# Side-chain chemistry at a nanobody interface with a MaoC family dehydratase

The site studied on this MaoC family dehydratase from Erythrobacteraceae posed a mixed chemical problem. Its strands, neighbouring loops and a short helix presented hydrophobic side chains, which favor burial, among polar groups that need partners once water is displaced. A binder had to accommodate both. All structures here were modelled, so every effect on binding is a prediction rather than a measurement.

Target sequence: MTQAIRFDDYAAFDALAARGYAPWGEPVAIEREAVAAFQRVTGAAGDAATIPGLMLQAMLPRLTPGHDWSVTGAKGALNLGSPMIRFDPAVPSGARLQGRSKLSFARPHPKGTLMALDFELREQGCEAPCLTSTIELLYLGEPA

Starting nanobody sequence: EVQLVESGGGLVQAGGSLRLSCVASGIALSNWFIAWYRQPPGNERDWVATIPFGIKLYADSVKGRFTVSRDNAKNTLYLQMNSLEPEDTATYYCWDESLEIWGQGTLVTVSS

Modelled complex:
């Protein structure tokens, strides 16, 4: 059963953050054709032999499984961007990638709740991640 | 060019279920920050549900009855609506926050 958490229930979010990373997701291949499409959209030159790090960042929603908890009571959510993105080593096109995420923190914000999520991607069969990133969300709402 | 197309609306009896779909074209590389809104007749659009980065978020009025999900392979956002009530009658829209675009909407009518 999915656990439903009010956006301003900071004790519940602290407990979720303490759980750390969820399990790695199922592997997803990023084919050379997708890389070439990304290069065309961004105007990059190249032979699409490796997956650009910013493409990995953009594809996090497709590469990372969801969570077994949900948020309630908010009027919506805004993507505030990413304060940190690192990608190393380079990953060849066609590689199979697995993602996972964890709640880093959630805390009060004047317009609601600021939440930070940490993400990792790895190439299937590798222990070390090829991408680490943090994304910040703002849940809009008035505390109860 | 990016388009959002909703489908799955219709007439249903109270207590019934419907599954809405929102198919996105041309945004396979986006963050999939797409939300469901609804506009009851004669009223403003109200937010219903979203799933930013895999974390489902619901308005209180639909919590426990509606489930949002996505199928990345099909570029599709779903809204499973169970235990429908007459108050759920509205045109349902998907909205992409990153691109600030709306779909055309799909009408849901819940009869008593």
């Amino acid at each position: 059963m999915t656990q439903a958490i009010r956006f301003d229930d900071y004790a519940a979010f602290d407990a979720l953050a303490a759980r750390g990373y969820a399990p790695w997701g199922e592997p997803v291949a990023i084919e050379r054709e997708a890389v070439a499409a990304f290069q065309r959209v961004t105007g990059a030159a190249g032979d699409a032999a490796t997956i650009p790090g910013l493409m990995l960042q953009a594809m996090l929603p497709r590469l990372t499984p969801g969570h077994d908890w949900s948020v309630t009571g908010a009027k919506g959510a805004l993507n505030l961007g990413s304060p940190m993105i690192r990608f190393d080593p380079a990953v060849p096109s066609g590689a199979r990638l697995q993602g996972r995420s964890k709640l880093s923190f959630a805390r009060p914000h004047p317009k609601g709740t600021l939440m930070a999520l940490d993400f990792e991607l790895r190439e299937q069969g590798c222990e070390a991640p090829c991408l680490t990133s943090t994304i910040e969300l703002l849940y809009l709402g008035e505390p109860a | 060019e990016v388009q959002l197309v909703e489908s799955g609306g219709g007439l249903v009896q109270a207590g019934g279920s419907l599954r809405l779909s929102c198919v996105a074209s041309g945004i396979a590389l986006s963050n999939w920050f797409i939300a469901w809104y609804r506009q009851p007749p004669g009223n403003e659009r109200d937010w219903v549900a979203t799933i930013p980065f895999g974390i489902k978020l619901y308005a209180d009025s639909v919590k426990g009855r509606f489930t949002v999900s996505r199928d990345n392979a099909k570029n599709t956002l779903y809204l499973q609506m169970n235990s429908l009530e007459p108050e759920d009658t509205a045109t349902y829209y998907c909205w992409d926050e990153s691109l600030e675009i709306w779909g055309q909407g799909t009408l849901v009518t819940v009869s008593s």

Residues were numbered sequentially along each chain, not by an antibody convention, and all substitutions were in the binder.

## The binding loops and the target's central strands

The first trial changed serine 30 to alanine, tryptophan 32 to histidine and proline 52 to alanine. Ser30 had grazed the target's Ala58, while Trp32 lay against its Pro61 and Pro52 against its Leu137. In this binder, the substitutions were predicted to reduce binding greatly, and the starting design was kept. No reliable pose emerged. Smaller side chains may have left hydrophobic surface uncovered, but their effects could not be separated.

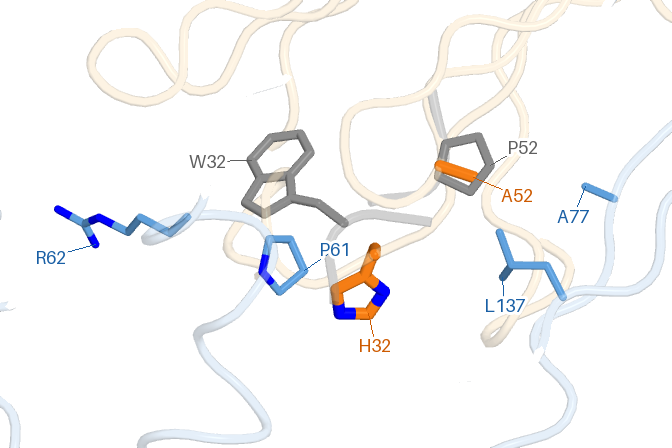
Tryptophan 32 to histidine and proline 52 to alanine near target Pro61, Arg62, Ala77 and Leu137, with old side chains gray, new ones orange and target residues blue. Here and below, any dashes link polar atoms that lie close in one sampled model; the description keeps to bonds found in a majority of the models.

The second trial changed glutamate 97 to glutamine in CDR3, where the glutamate had only brushed the target's Leu78. With this substitution, the binder was predicted to bind more tightly, and it became the best design so far. Gln97 packed against target Leu78 and Asn79 and hydrogen-bonded to the Asn79 backbone. A neutral amide is cheaper to bury than a carboxylate and can donate a hydrogen bond. This probably outweighed the loss of binder Phe53's contact with Asn79 and binder Gly54's backbone bond to target His67.

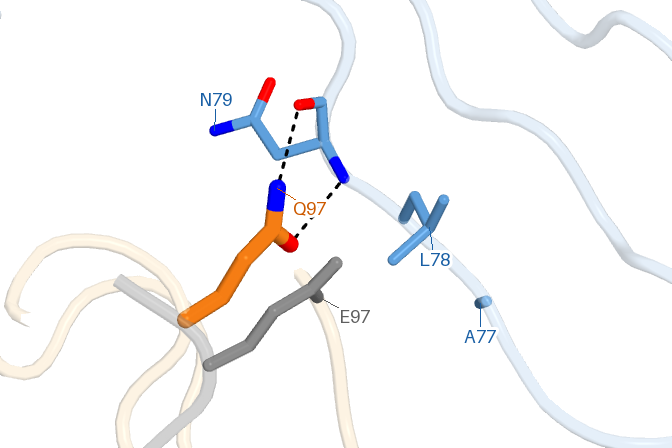
Glutamate 97 to glutamine beside target Ala77, Leu78 and Asn79.

## CDR2 and CDR1 across the hydrophobic face

The third trial changed phenylalanine 53 to aspartate, isoleucine 55 to valine and lysine 56 to asparagine, all in CDR2. Phe53 had nestled among the target's Pro61, Phe119, Ile135 and Leu137, and Ile55 against its His67, Trp69 and Leu117. Lys56 had paired with the target's Val71, backbone to backbone. For the binder carrying these substitutions, predicted association was strongly disfavored relative to the best design so far, and they were discarded. The complex could not be modelled with confidence. A charge in the hydrophobic pocket was a plausible cause, though it was not tested alone.

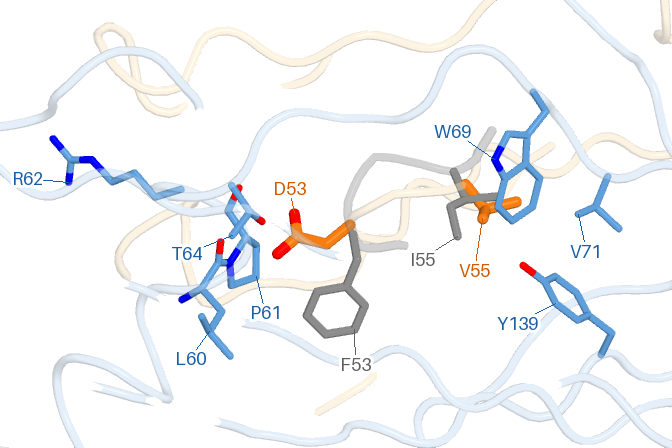
Phenylalanine 53 to aspartate and isoleucine 55 to valine, laid onto the earlier pose near target Pro61, Trp69, Val71 and Tyr139.

The fourth trial changed leucine 29 to isoleucine, glycine 54 to aspartate and lysine 56 to tyrosine. Leu29 had rested on the target's Phe38 and Met59, Gly54 had skirted its Gly66 and His67, and Lys56 had held the backbone bond to Val71. This form of the binder was predicted to grip the target far less tightly and was set aside. No dependable pose was found. Glycine permits backbone angles that other residues resist, so its replacement may have strained CDR2, although either other substitution could have contributed.

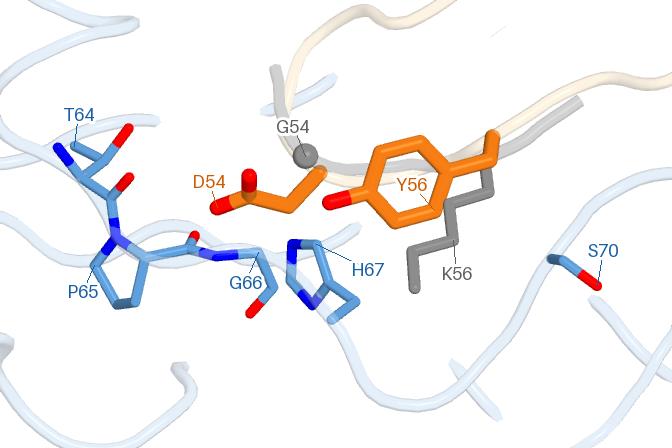
Glycine 54 to aspartate and lysine 56 to tyrosine, laid onto the earlier pose near target Pro65, Gly66, His67 and Ser70.

The fifth trial changed isoleucine 27 to asparagine, leucine 29 to tyrosine and phenylalanine 33 to glycine, all in CDR1. Ile27 had made no lasting contact, Leu29 had touched target Phe38 and Met59, and Phe33 had covered target Ala77, Leu78, Asn79 and Leu137. Predicted affinity following these substitutions turned out lower, and none was retained. Asn27 grazed the target's Ala37, Tyr29 additionally reached its Met55, and binder Trp32 met its Asn79. Gly33, however, made no persistent contact, suggesting that these additions could not repay the loss of the ring.

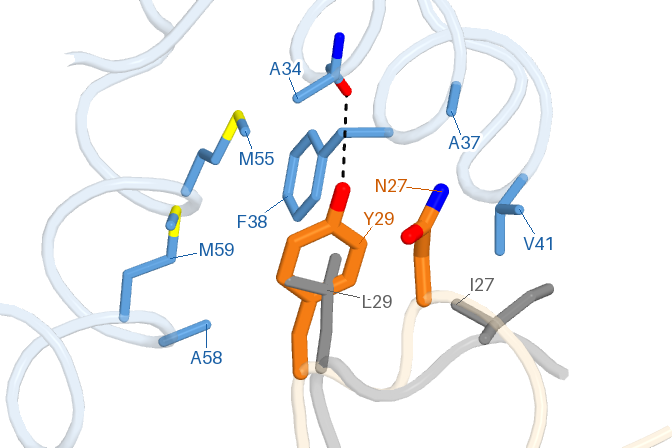
Leucine 29 to tyrosine and isoleucine 27 to asparagine near target Ala37, Phe38, Met55 and Met59.

## The strand from Lys75 to Asn79 and its neighbours

The sixth trial changed glutamine 97 to phenylalanine. The glutamine had packed on the target's Leu78 and Asn79 and bonded to the latter's backbone. The substitution was predicted to weaken binding severely and was rejected. It yielded no convincing pose. A phenyl ring cannot replace the amide's hydrogen bond and may also have been too bulky.

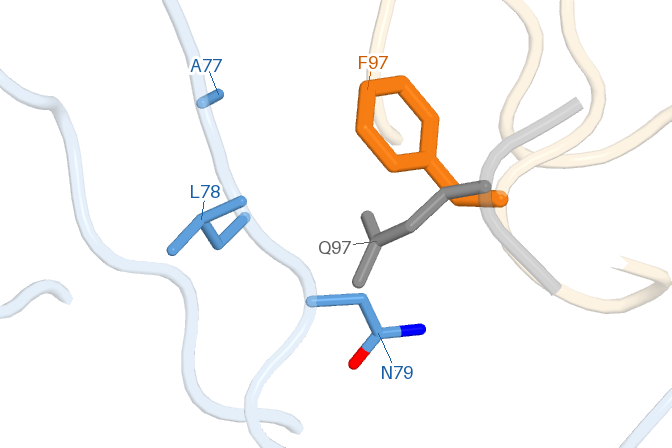
Glutamine 97 to phenylalanine beside target Ala77, Leu78 and Asn79.

The seventh trial changed phenylalanine 33 to leucine and leucine 57 to isoleucine. Phe33 had spanned target Ala77 to Asn79 and Leu137, while Leu57 had touched target Val71, Ala74, Gly76 and Tyr139. In this binder, the pair was predicted to boost binding greatly, giving a new best design so far. Leu33 gave up Leu137, and Ile57 kept only Val71 and Tyr139. Meanwhile, binder Tyr58 gained packing on target Ser70 and a backbone bond with Gly73, and binder Asp60 formed a salt bridge with target Arg6. The reshaped hydrophobic side chains may have let this stretch settle closer, but neither could be credited individually.

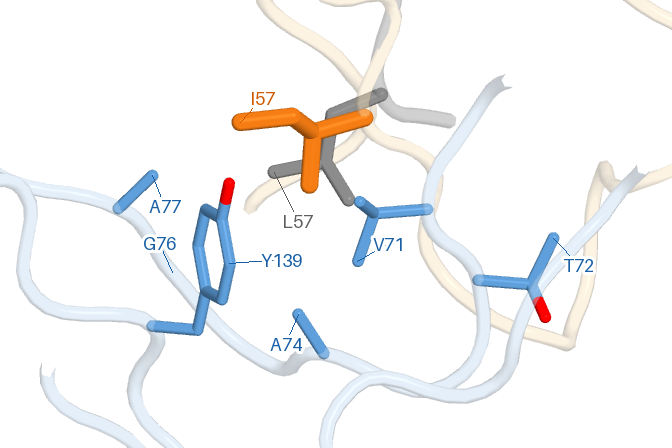
Leucine 57 to isoleucine among target Val71, Ala74, Gly76 and Tyr139.

The eighth trial changed asparagine 31 to arginine, leucine 33 to proline and glutamine 97 to leucine. Asn31 had bonded to the backbone of target Gln57 and packed on Ala58. Leu33 had lain along target Ala77 to Asn79, and Gln97 had bonded to that same strand. With these substitutions, the binder was predicted to bind far less tightly, and they were dropped. Its placement on the target was uncertain. Both amides were gone, and proline may have distorted the binder's backbone.

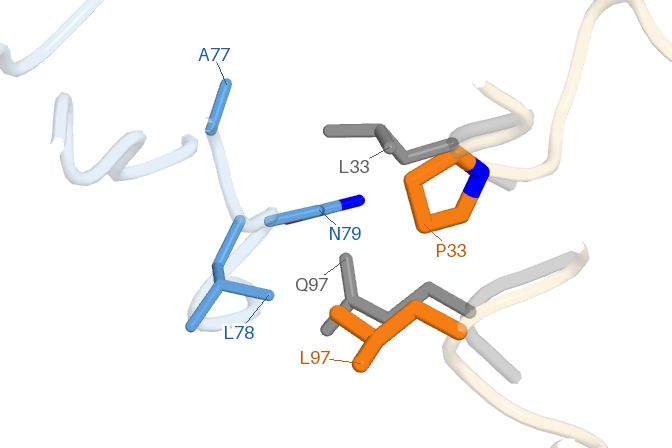
Glutamine 97 to leucine and leucine 33 to proline, laid onto the earlier pose beside target Ala77, Leu78 and Asn79.

## The surface around Leu137

The ninth trial changed tryptophan 32 to phenylalanine and proline 52 to isoleucine. Trp32 by then only brushed the target's Asn79, and Pro52 sat on its Leu137. For the binder carrying both, predicted association was heavily disfavored, so the best design so far stood. Phe32 kept the same faint contact. Ile52 reached Asn79 as well as Leu137, but binder Trp95 lost its packing on target Leu78, which suggested a disturbed fit.

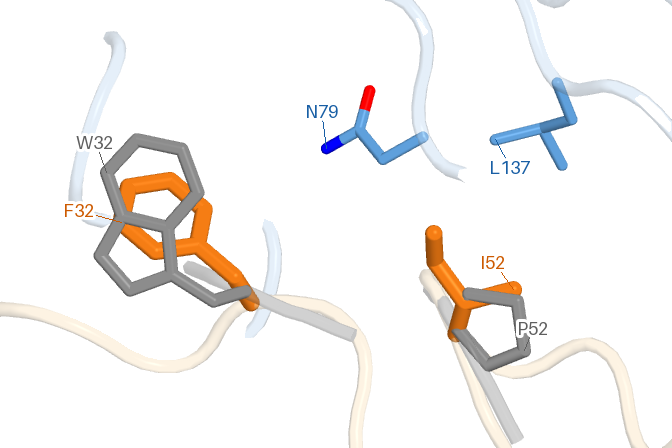
Proline 52 to isoleucine and tryptophan 32 to phenylalanine near target Asn79 and Leu137.

The tenth trial changed proline 52 to isoleucine alone, again replacing the ring that sat on target Leu137. This form was predicted to grip the target much less tightly and was not kept. Ile52 again added Asn79, while binder Tyr58, Asn72 and Trp95 lost interactions with target Gly73, Arg62 and Leu78, respectively. The substitution could therefore account for the preceding result. Proline's compact, rigid ring probably preserved a fit that the larger side chain upset.

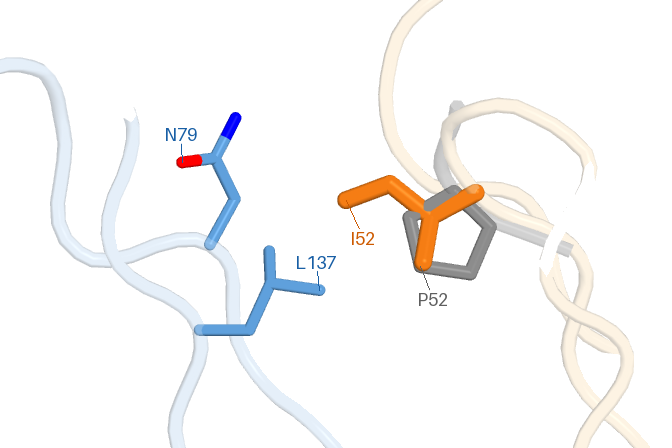
Proline 52 to isoleucine near target Asn79 and Leu137.

The eleventh trial changed phenylalanine 53 to histidine, tyrosine 58 to phenylalanine and alanine 59 to tyrosine. Phe53 had filled the hydrophobic pocket, Tyr58 had packed on target Ser70 and made backbone bonds with Val71 and Gly73, and Ala59 had grazed target Ala74. Predicted affinity following these substitutions turned out much lower, and they were abandoned. His53 kept Pro61, Phe119 and Ile135 but lost Leu137, Phe58 kept only the Val71 bond, and Tyr59 gained nothing. A more polar pocket residue and poorer backbone pairing may both have mattered.

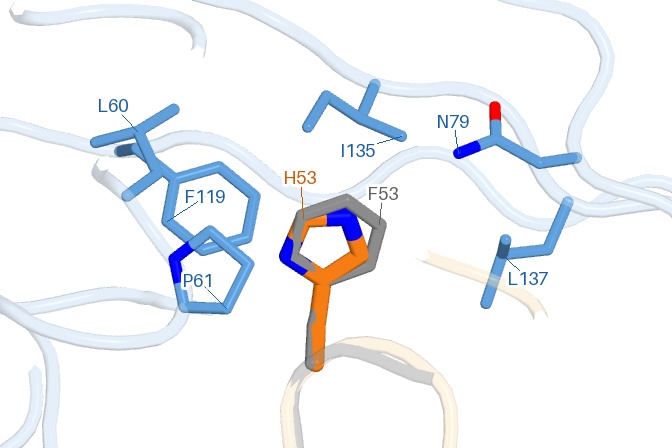
Phenylalanine 53 to histidine among target Pro61, Phe119, Ile135 and Leu137.

## The backbone at Gln57 and Asn79

The twelfth trial changed asparagine 31 to glycine and glutamine 97 to glutamate. The original amides had bonded to the target backbone at Gln57 and Asn79, respectively. The pair was predicted to weaken binding sharply and was not adopted. Gly31 made no lasting contact, Glu97 retained only target Leu78, and binder Trp95 lost its contact with that leucine. Losing both hydrogen bonds was a likely cause, consistent with the second trial.

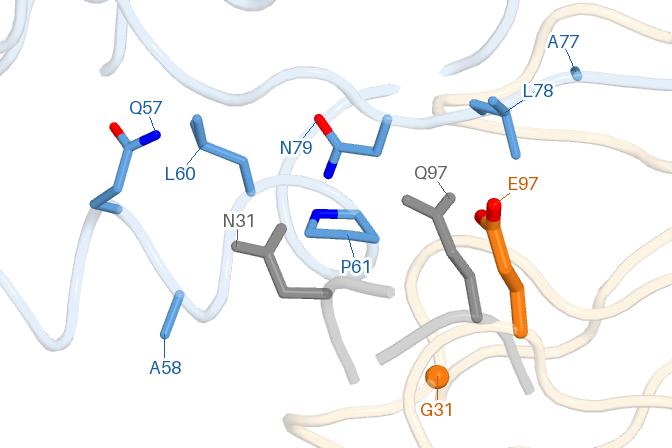
Glutamine 97 to glutamate and asparagine 31 to glycine near target Gln57, Ala58, Leu78 and Asn79.

The thirteenth trial changed glutamine 97 to leucine alone, replacing the side chain that met target Leu78 and Asn79. In this binder, the substitution was predicted to reduce binding greatly, and glutamine was retained. No trustworthy pose resulted. Because leucine is close to glutamine in size, bulk seemed an insufficient explanation, and the position appeared to need a neutral hydrogen-bonding group.

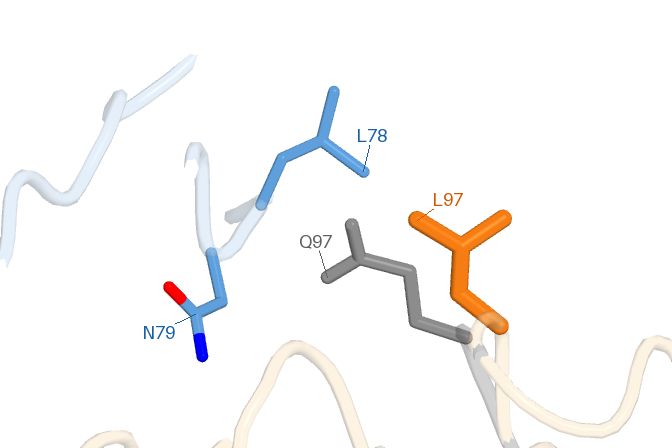
Glutamine 97 to leucine, laid onto the earlier pose beside target Leu78 and Asn79.

## The strand at Val71 and the helix at Pro61

The fourteenth trial changed tryptophan 32 to phenylalanine, lysine 56 to glutamine and isoleucine 57 to valine. Trp32 had brushed target Asn79, Lys56 had paired with the backbone of target Val71, and Ile57 had packed on Val71 and Tyr139. With these substitutions, the binder was predicted to bind more tightly and became the best design so far. Each new residue kept its predecessor's contacts, while binder Tyr58 lost its packing on target Ser70. The contacts did not explain the gain, nor was any one substitution isolated.

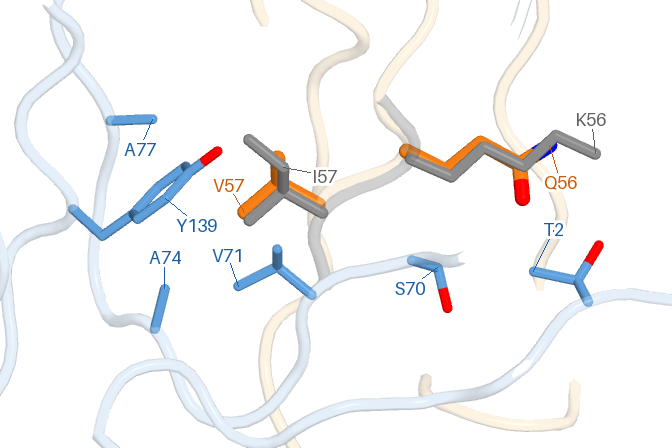
Isoleucine 57 to valine and lysine 56 to glutamine near target Ser70, Val71, Ala74 and Tyr139.

The fifteenth trial changed serine 30 to threonine in CDR1, where serine had lightly touched the target's Ala58 and Pro61. For the binder carrying it, predicted association was about on par with the best design so far, and serine stayed. Thr30 packed on Pro61, presumably through its extra methyl group, but this apparently added little.

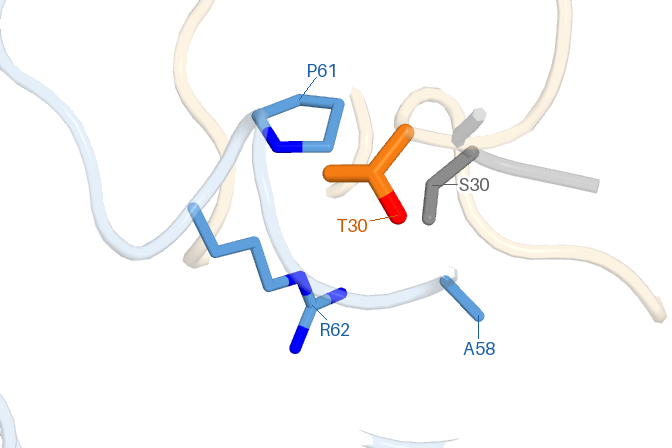
Serine 30 to threonine near target Ala58, Pro61 and Arg62.

## What the target wanted from a binder

The best design overall came from the fourteenth trial and differed from the start at Phe32, Leu33, Gln56, Val57 and Gln97. Its interface was modelled with confidence, and it was predicted to bind far better than the starting nanobody.

Final sequence: EVQLVESGGGLVQAGGSLRLSCVASGIALSNFLIAWYRQPPGNERDWVATIPFGIQVYADSVKGRFTVSRDNAKNTLYLQMNSLEPEDTATYYCWDQSLEIWGQGTLVTVSS

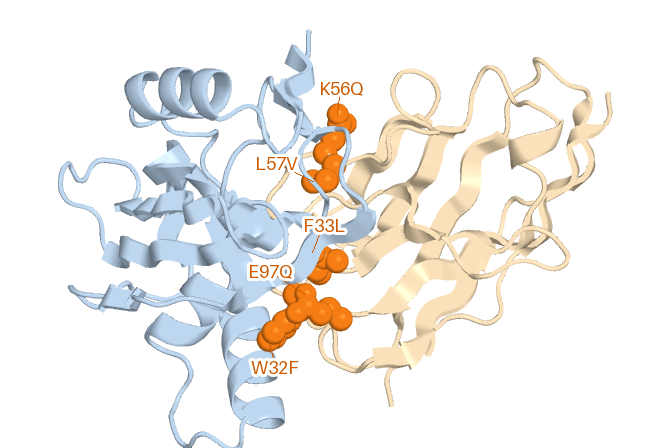
The final complex, with the target pale blue, the binder pale orange and side chains that differ from the start as orange spheres.

The predictions favored a hydrophobic centre, with binder Phe53 in the pocket formed by target Pro61, Phe119, Ile135 and Leu137, compact Pro52 on Leu137, and Ile55 against Trp69 and Leu117. Modest aliphatic side chains suited binder position 33, on target Ala77 and Leu78, and position 57, on Val71 and Tyr139, although both were chosen alongside other substitutions.

Around that centre, the predictions favored partners for the target's backbone. Binder Gln97 at Asn79 had the clearest support, and Asn31 played a similar role at Gln57. Binder residues 56 and 58 paired with the backbone from target Val71 to Ala74, while Asp60 met target Arg6.

The predictions argued most directly against acidic or hydrophobic replacements at position 97 and isoleucine at 52. From combined substitutions only, they also discouraged polar residues at 53, glycine or proline at 33, and replacement of Asn31 or Gly54. Extra contact at one residue was no guarantee of better predicted binding, especially when it came at the expense of the surrounding fit.